Side-chain swaps in an antibody against a topoisomerase zinc finger

The antibody Fv covered a patch of loops on a bacterial topoisomerase DNA-binding C4 zinc finger. The heavy chain (VH) and light chain (VL) shared a loop rich in threonine and glutamate, and each also reached a neighboring stretch bearing lysine and arginine. Every structure and binding effect here was computed, and however reasonable it looks, none was measured.

Target sequence: MKKKAACSEHADLSPTGITCPECTEGEIVPTRGRFGLMWACSARPKCKFWLKARPTGKHCKHKRNRKTCGALMMEGTKTIPERCSDKECPNHNSHKLKA

Starting design: VH: QVQLVQSGSELKKPGASVKVSCKASEYTYIYYGINWVKQAPGQGFEWMGWINTYTDKITYAQGFTGRFVFSLDTSVSTAYLQISSLKAEDTATYYCANQQIGYFGYWGQGTTVTVSS VL: DVVMTQTPPSLPVNPGEPASISCRSSQSLVHTDGKNHLHWYLQKPGQSPQLLIYKASNRFSGVPDRFSGSGSGTDFTLKISWVEAEDVGVYFCSQFMDSRGTFGGGTKLEIK

Computed backbone of the complex, before any changes:
Amino acid sequence: MKKKAACSEHADLSPTGITCPECTEGEIVPTRGRFGLMWACSARPKCKFWLKARPTGKHCKHKRNRKTCGALMMEGTKTIPERCSDKECPNHNSHKLKA
Amino acid sequence: QVQLVQSGSELKKPGASVKVSCKASEYTYIYYGINWVKQAPGQGFEWMGWINTYTDKITYAQGFTGRFVFSLDTSVSTAYLQISSLKAEDTATYYCANQQIGYFGYWGQGTTVTVSS
Amino acid sequence: DVVMTQTPPSLPVNPGEPASISCRSSQSLVHTDGKNHLHWYLQKPGQSPQLLIYKASNRFSGVPDRFSGSGSGTDFTLKISWVEAEDVGVYFCSQFMDSRGTFGGGTKLEIK
Repeated sequence: MKKKAACSEHADLSPTGITCPECTEGEIVPTRGRFGLMWACSARPKCKFWLKARPTGKHCKHKRNRKTCGALMMEGTKTIPERCSDKECPNHNSHKLKA
Repeated sequence: QVQLVQSGSELKKPGASVKVSCKASEYTYIYYGINWVKQAPGQGFEWMGWINTYTDKITYAQGFTGRFVFSLDTSVSTAYLQISSLKAEDTATYYCANQQIGYFGYWGQGTTVTVSS
Repeated sequence: DVVMTQTPPSLPVNPGEPASISCRSSQSLVHTDGKNHLHWYLQKPGQSPQLLIYKASNRFSGVPDRFSGSGSGTDFTLKISWVEAEDVGVYFCSQFMDSRGTFGGGTKLEIK
């Protein structure tokens, strides 16, 4: 009988089906970068869009300066919730906001 | 419910300006951007270009780089086409269409701009 | 720019008969995702265009299954397996690659 391994590979590395917001012609896919895994446009290198984490398919609804953010939301980890991919958006570090 | 609603048709004189609006019922219809398309009377379509919502980059088709300005106000989910120094050849129906995976999922109802002296 | 050539320019048919419209592109429409970025639209009389088929063969929401798209590379076909009176209008193919779109010249479908 085969025992379950105590493994931690919860990352879903399949293609996302999510349209690249920069070019709108590619899909966001897992890609090996120089510093490990990234989530990049399938039209790379022509389109250089990438994310640190897998996109969820949701778009950030935060309004700032009379503009809706609209950036892709990224999956969280065990310690970091789902968050906005735009580093300039308050929702990028929402896990650091006080309750 | 109509996803993209354009402003009403306009009668203008040569040399005037016009600003056509394209309001989405929800932000989701403009996630990736808005394209503008010209259809002169009895003619096919000319792609005028598009504005990307995420990058704010505007791409104008050849022939539309001068008197044509696209803009976007995401706080009210509305795109705009401004045409200045109107000429008779600008008489056309102008459509907005949402950008999706390289295709135009939904189209506005069109705005007819008539330029006559 | 990518040139899109449609044939025929006019297509008279009887109700209940099949119809077929061809679109040729001056360049391959296979994108880096391995898919064909060729799309089909219908403009019914007095209306704005509506999407029928995206990425060569995928029916858009609400489009009847009597519409089908096929082809690859530079040659594409839209088929209507059974023409109904509501299908009259002008059919356009299009592409959008490298941030720039183009349209075919259109095919006017008419009832005989």

Numbering is sequential along each chain. Antibody residues are marked VH or VL, and unmarked residues belong to the target.

The first design carried VL Ser99→Gly in CDR-L3, where the serine hydrogen-bonded through its backbone to the target's Glu25. The swap was predicted to be beneficial, and this became the working design. Glycine kept the same bond, which needs no side chain, so the contacts did not explain the gain.

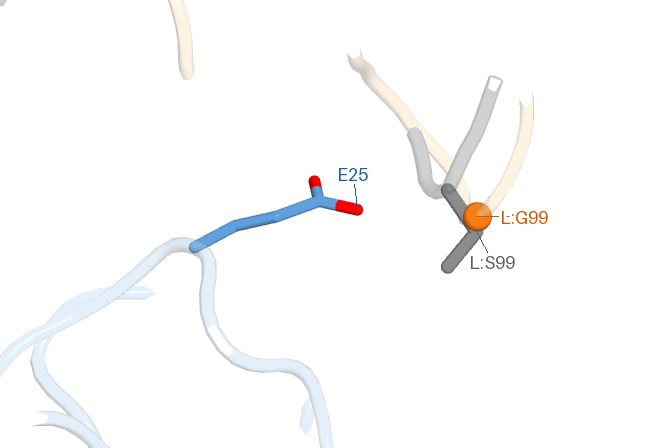
VL Ser99→Gly beside Glu25, with the old side chain in gray, the new in orange and the target in blue. Only one of the repeated predictions is pictured each time, with dashes for its possible hydrogen bonds; the text counts only contacts that most of the models share.

In CDR-H3, VH Ile101→Leu replaced a side chain lying against Thr19 and Glu25. It came out ahead in the prediction and was carried forward. Leucine rested on Thr19 and Glu27, and its backbone hydrogen-bonded to Thr19 and to the backbone of Thr24. Moving the branch one carbon outward probably let the main chain settle against the target loop.

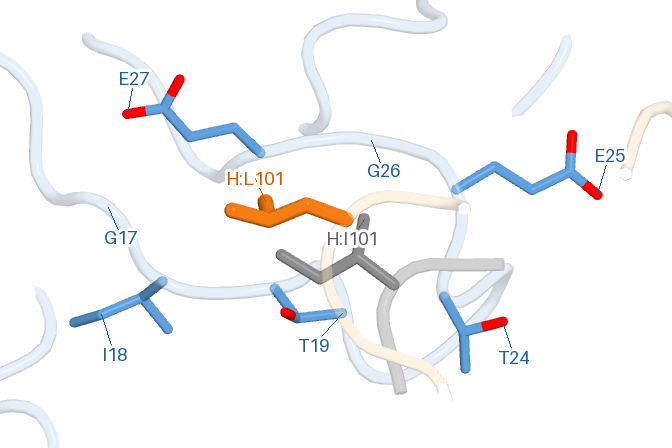
VH Ile101→Leu with target residues Thr19, Thr24, Glu25 and Glu27.

Next door, VH Gln100→Tyr changed a residue that hydrogen-bonded to Thr19. The effect was predicted to be deleterious. Tyrosine lost that bond and only grazed Thr24, suggesting that the rigid ring could not place a polar group where the flexible amide had.

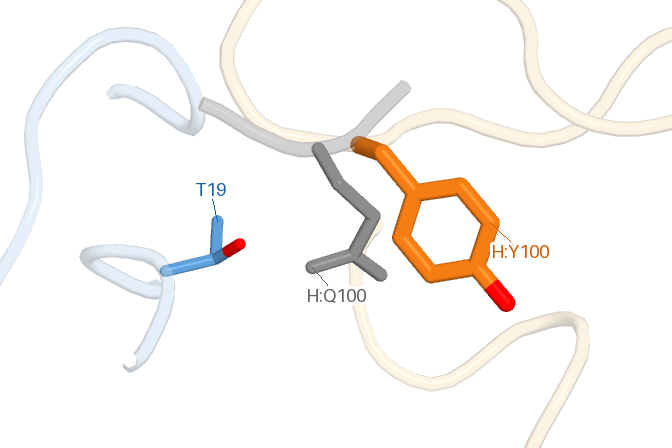
VH Gln100→Tyr near the target's Thr19.

VH Tyr54→Met, in CDR-H2, removed a ring that leaned on Pro21, Phe49 and Ala71. This was predicted to be neutral, and the working design stayed as it was. Methionine touched only Pro21, so the ring's other contacts apparently added little.

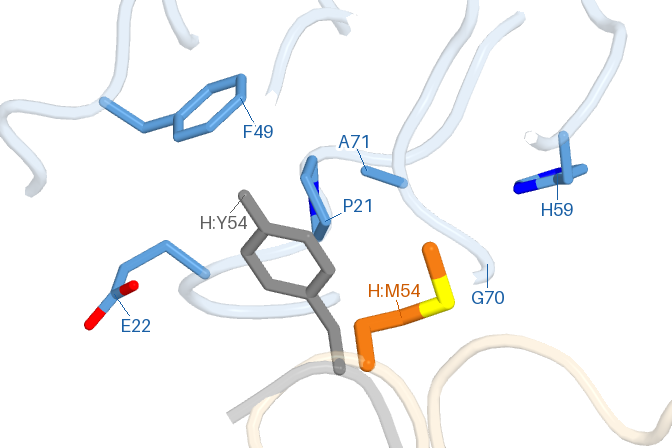
VH Tyr54→Met with the target's Pro21, Phe49 and Ala71.

In CDR-H1, VH Tyr31→His altered a residue resting against the target's His59. The prediction put it level with the working design, and it was not kept. Histidine stayed against His59 and added a hydrogen bond to it. One flat ring seemed able to stand in for another, with no net reward for the bond.

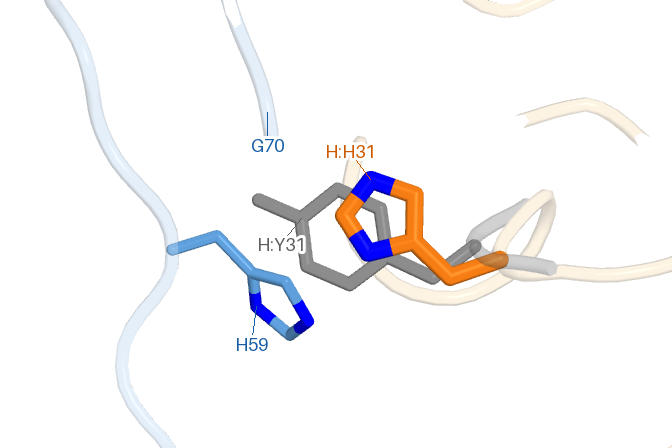
VH Tyr31→His with the target's His59 and Gly70.

VH Tyr31→Arg exchanged the same ring on His59 for a long, positively charged side chain. This design came out far behind in the prediction. Arginine still reached His59, but VH Tyr32 lost its contact there and VH Leu101 lost its backbone bond to Thr19. The nearby target stretch is rich in lysine, so the charge may have been unwelcome as well as the shape.

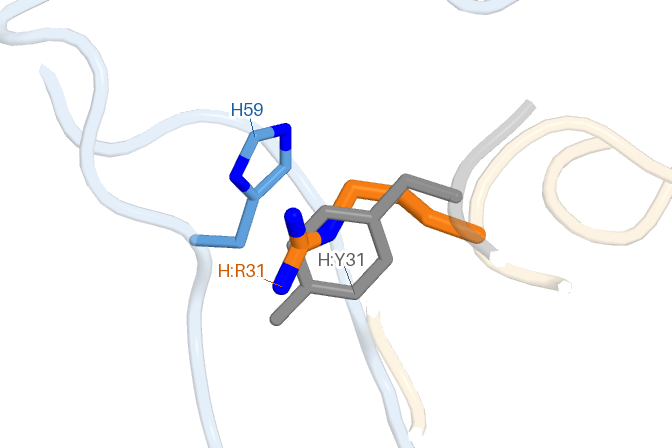
VH Tyr31→Arg next to the target's His59.

VH Leu101→Gln put an amide where leucine lay on Thr19 and Glu27 and made its backbone bonds. The swap was predicted to be deleterious. Glutamine touched and hydrogen-bonded to Thr19, but the Glu27 contact and the backbone pairing with Thr24 disappeared, as did the bond from VH Gln99 to Thr24. A polar side chain was apparently a poor trade for a well-seated loop.

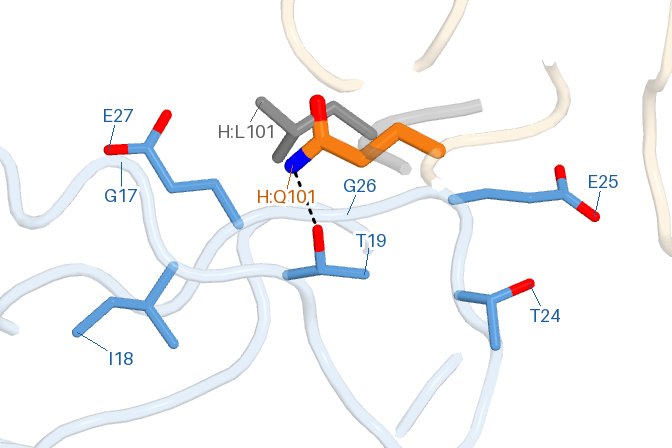
VH Leu101→Gln with target residues Thr19, Thr24 and Glu27.

One design combined VL Phe96→Leu and VL Asp98→Glu in CDR-L3. The phenylalanine lay against Glu25, while the aspartate formed a salt bridge with Lys46 and a backbone bond to Glu25, close to that residue's like charge. Together the swaps were predicted to be strongly deleterious. The new glutamate kept both the bridge and the bond, whereas leucine hardly reached Glu25. Losing the ring's cover was a plausible cause, though neither swap was tried alone.

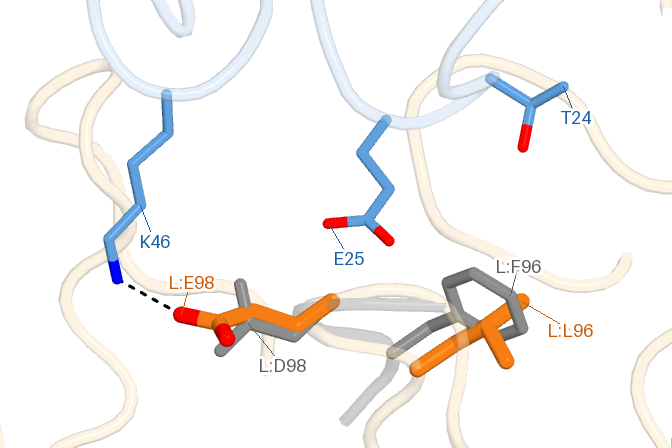
VL Phe96→Leu and VL Asp98→Glu around the target's Thr24, Glu25 and Lys46.

VH Gln99→Thr was then paired with VH Leu101→Gln. The original glutamine touched and hydrogen-bonded to Thr24, and the leucine held Thr19, Thr24 and Glu27. The pair came out behind in the prediction. Threonine touched Thr24 without bonding, and the new glutamine bonded to Thr19 and the Gly17 backbone but gave up the pairing with Thr24. Since VH Leu101→Gln had been unfavorable alone, the threonine's share was unclear.

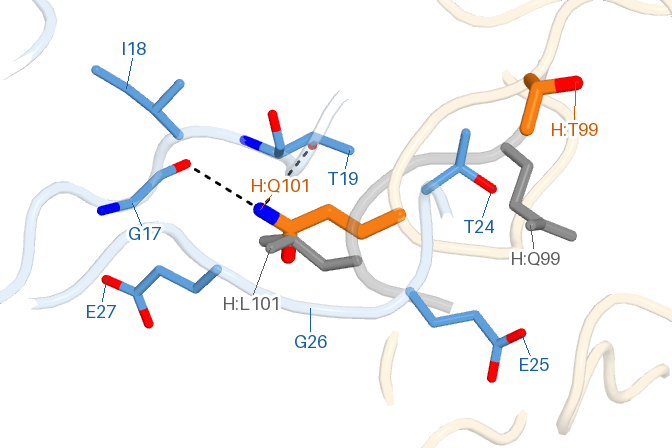
VH Gln99→Thr and VH Leu101→Gln along the target loop containing Gly17, Thr19, Thr24 and Glu27.

Another design joined VH Asn52→Tyr with VL Phe96→Asn. The CDR-H2 asparagine hydrogen-bonded to the backbone of Pro21 and Glu22, and the phenylalanine covered Glu25. The prediction placed this design far behind. No reliable bound arrangement emerged, leaving no new contacts to read. A bulky ring replacing a compact amide, or the loss of the ring over Glu25, could have been responsible.

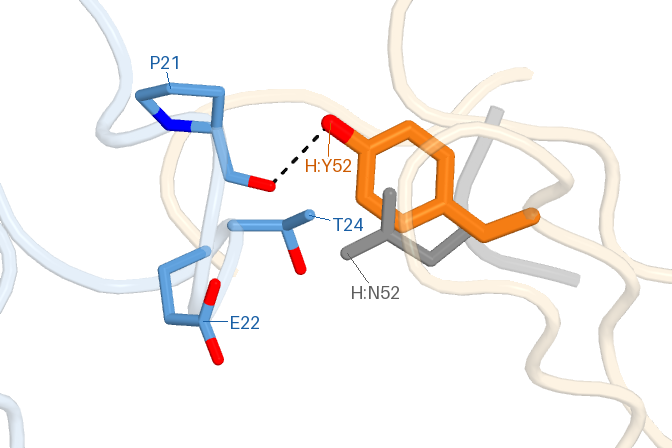
VH Asn52→Tyr by the target's Pro21, Glu22 and Thr24.

VH Gly102→Asn added a side chain where CDR-H3 paired backbone to backbone with Thr24. It was predicted to be severely deleterious, and the complex could not be modelled with confidence. So close an approach probably left little room for a side chain, or required a backbone shape that glycine adopts most easily.

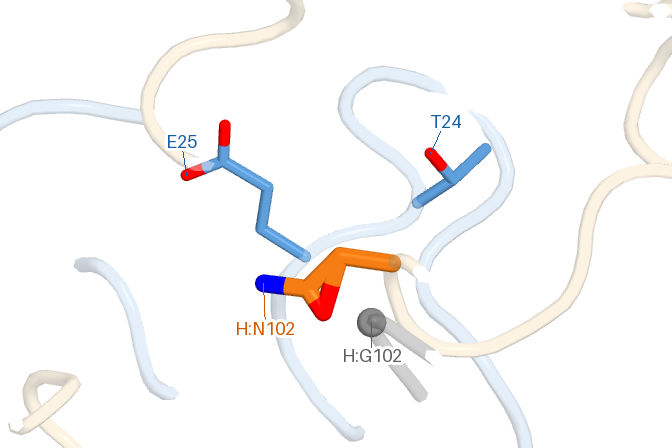
VH Gly102→Asn by the target's Thr24 and Glu25.

In CDR-H2, VH Tyr54→Lys and VH Asp56→Gly replaced the ring on Pro21, Phe49 and Ala71 and the acid bridged to Lys67. The combination was predicted to be neutral and was set aside. Lysine touched Pro21, and glycine made no lasting contact. Unless the swaps offset each other, neither the ring nor the salt bridge mattered much, perhaps because water competes well for exposed charges.

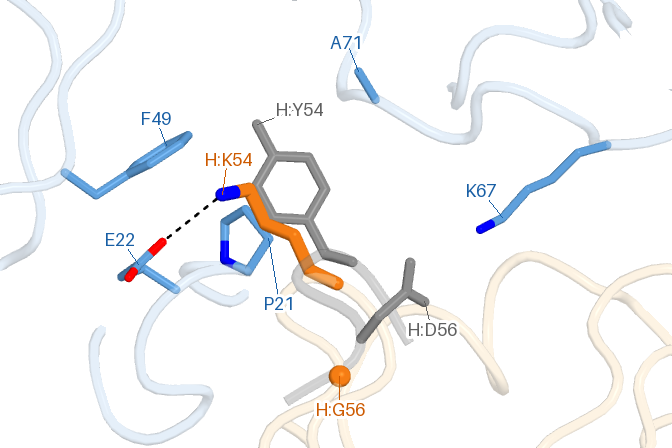
VH Tyr54→Lys and VH Asp56→Gly with the target's Pro21, Phe49, Lys67 and Ala71.

VH Asp56→Glu came together with VL Thr32→Phe in CDR-L1. The aspartate bridged to Lys67, and the threonine touched Ala43 and Lys46 and bonded to the Ala43 backbone. This pair came out ahead in the prediction and became the working design. Glutamate preserved the bridge, while phenylalanine gave up the hydrogen bond and spread across Ala43, Arg44, Pro45 and Lys46. VL His37 also came to rest on Glu25. Proline and the carbon stems of basic residues suit an aromatic face, which may explain the gain, but neither swap was isolated.

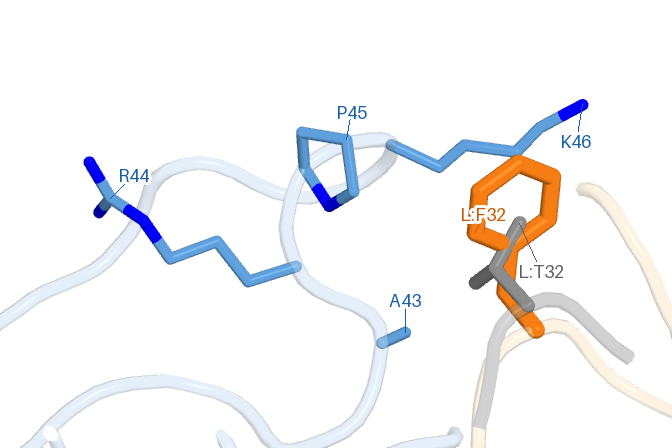
VL Thr32→Phe against the target's Ala43, Arg44, Pro45 and Lys46.

VH Tyr31→Ile changed a ring that by then touched both His59 and Gly70. A deleterious effect was predicted. Isoleucine reached the same residues, so the contacts alone did not account for it. Given the histidine and arginine results, a flat aromatic ring probably fitted His59 best.

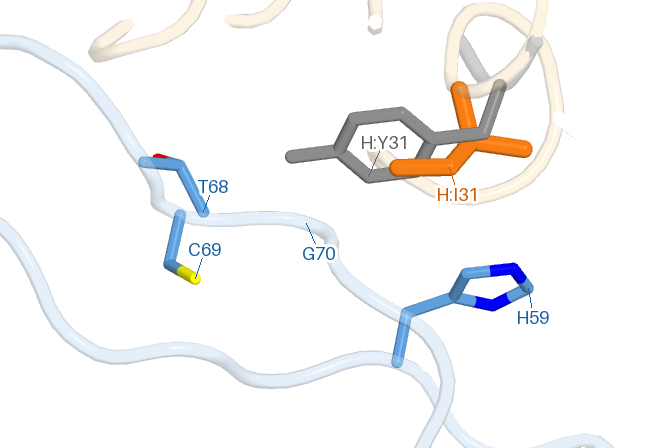
VH Tyr31→Ile near the target's His59, Thr68 and Gly70.

VL Gly99→His restored a side chain at the position whose backbone bonded to Glu25. It was predicted to be neutral, and glycine was retained. Histidine kept the bond and touched Cys23, while VH Lys57 gained a salt bridge with Glu22. The site evidently had room, so small size alone was unlikely to explain glycine's earlier advantage over serine.

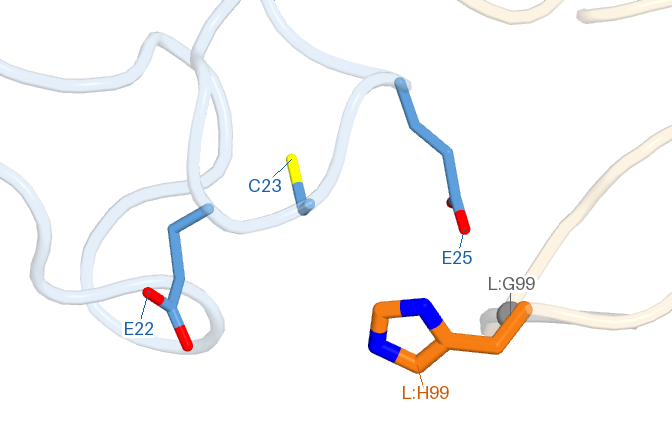
VL Gly99→His with the target's Glu22, Cys23 and Glu25.

VH Tyr31→Leu and VH Gly102→Ala together altered the ring on His59 and Gly70 and the glycine paired with Thr24. The design fell far behind in the prediction. Leucine touched only His59. Alanine kept the Thr24 bond and met Glu25, but neighboring VH Leu101 lost its backbone bonds to Thr19 and Thr24. Even a methyl group may have displaced the loop, although the missing ring could also have contributed.

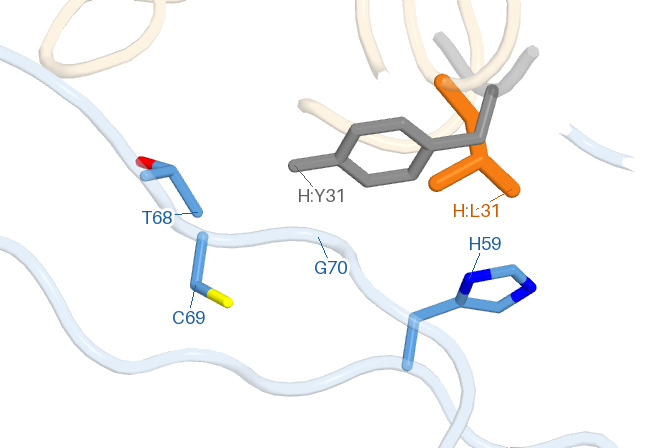
VH Tyr31→Leu near the target's His59, Thr68 and Gly70.

The best design overall carried VH Asp56→Glu, VH Ile101→Leu, VL Thr32→Phe and VL Ser99→Gly. It came out far ahead of the start in the prediction, with a confidently modelled interface.

Final design: VH: QVQLVQSGSELKKPGASVKVSCKASEYTYIYYGINWVKQAPGQGFEWMGWINTYTEKITYAQGFTGRFVFSLDTSVSTAYLQISSLKAEDTATYYCANQQLGYFGYWGQGTTVTVSS VL: DVVMTQTPPSLPVNPGEPASISCRSSQSLVHFDGKNHLHWYLQKPGQSPQLLIYKASNRFSGVPDRFSGSGSGTDFTLKISWVEAEDVGVYFCSQFMDGRGTFGGGTKLEIK

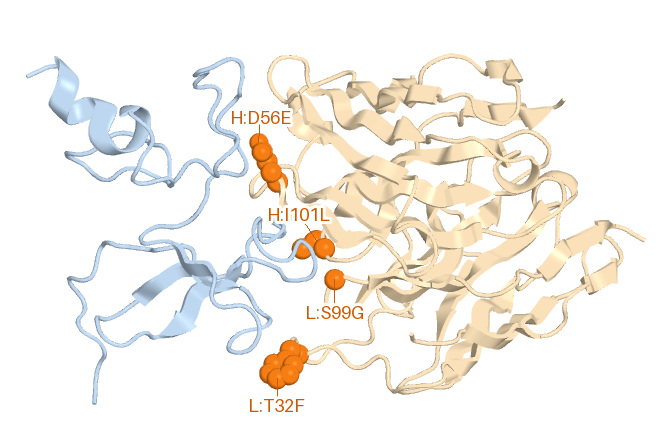
The whole final complex, with the target in pale blue, the antibody in pale orange and the side chains that differ from the start as orange spheres.

The predictions favored a binder seated closely on the target loop from Thr19 to Glu27. That meant glutamines at VH 99 and 100 bonding to Thr24 and Thr19, with leucine at VH 101 and glycine at VH 102 pairing with the Thr24 backbone. VH Asn52 on the Pro21 and Glu22 backbone and VL Phe96 over Glu25 also looked worth keeping, though they were changed only in pairs. On the flanks, the predictions favored an aromatic ring at VH 31 against His59, and phenylalanine at VL 32 across Ala43 to Lys46, the latter tested only alongside glutamate at VH 56. VH 54 tolerated non-aromatic side chains, and VL 99 accepted glycine or histidine. The changes to avoid were a side chain at VH 102, a bulky ring at VH 100, a polar amide at VH 101, and arginine or an aliphatic residue at VH 31.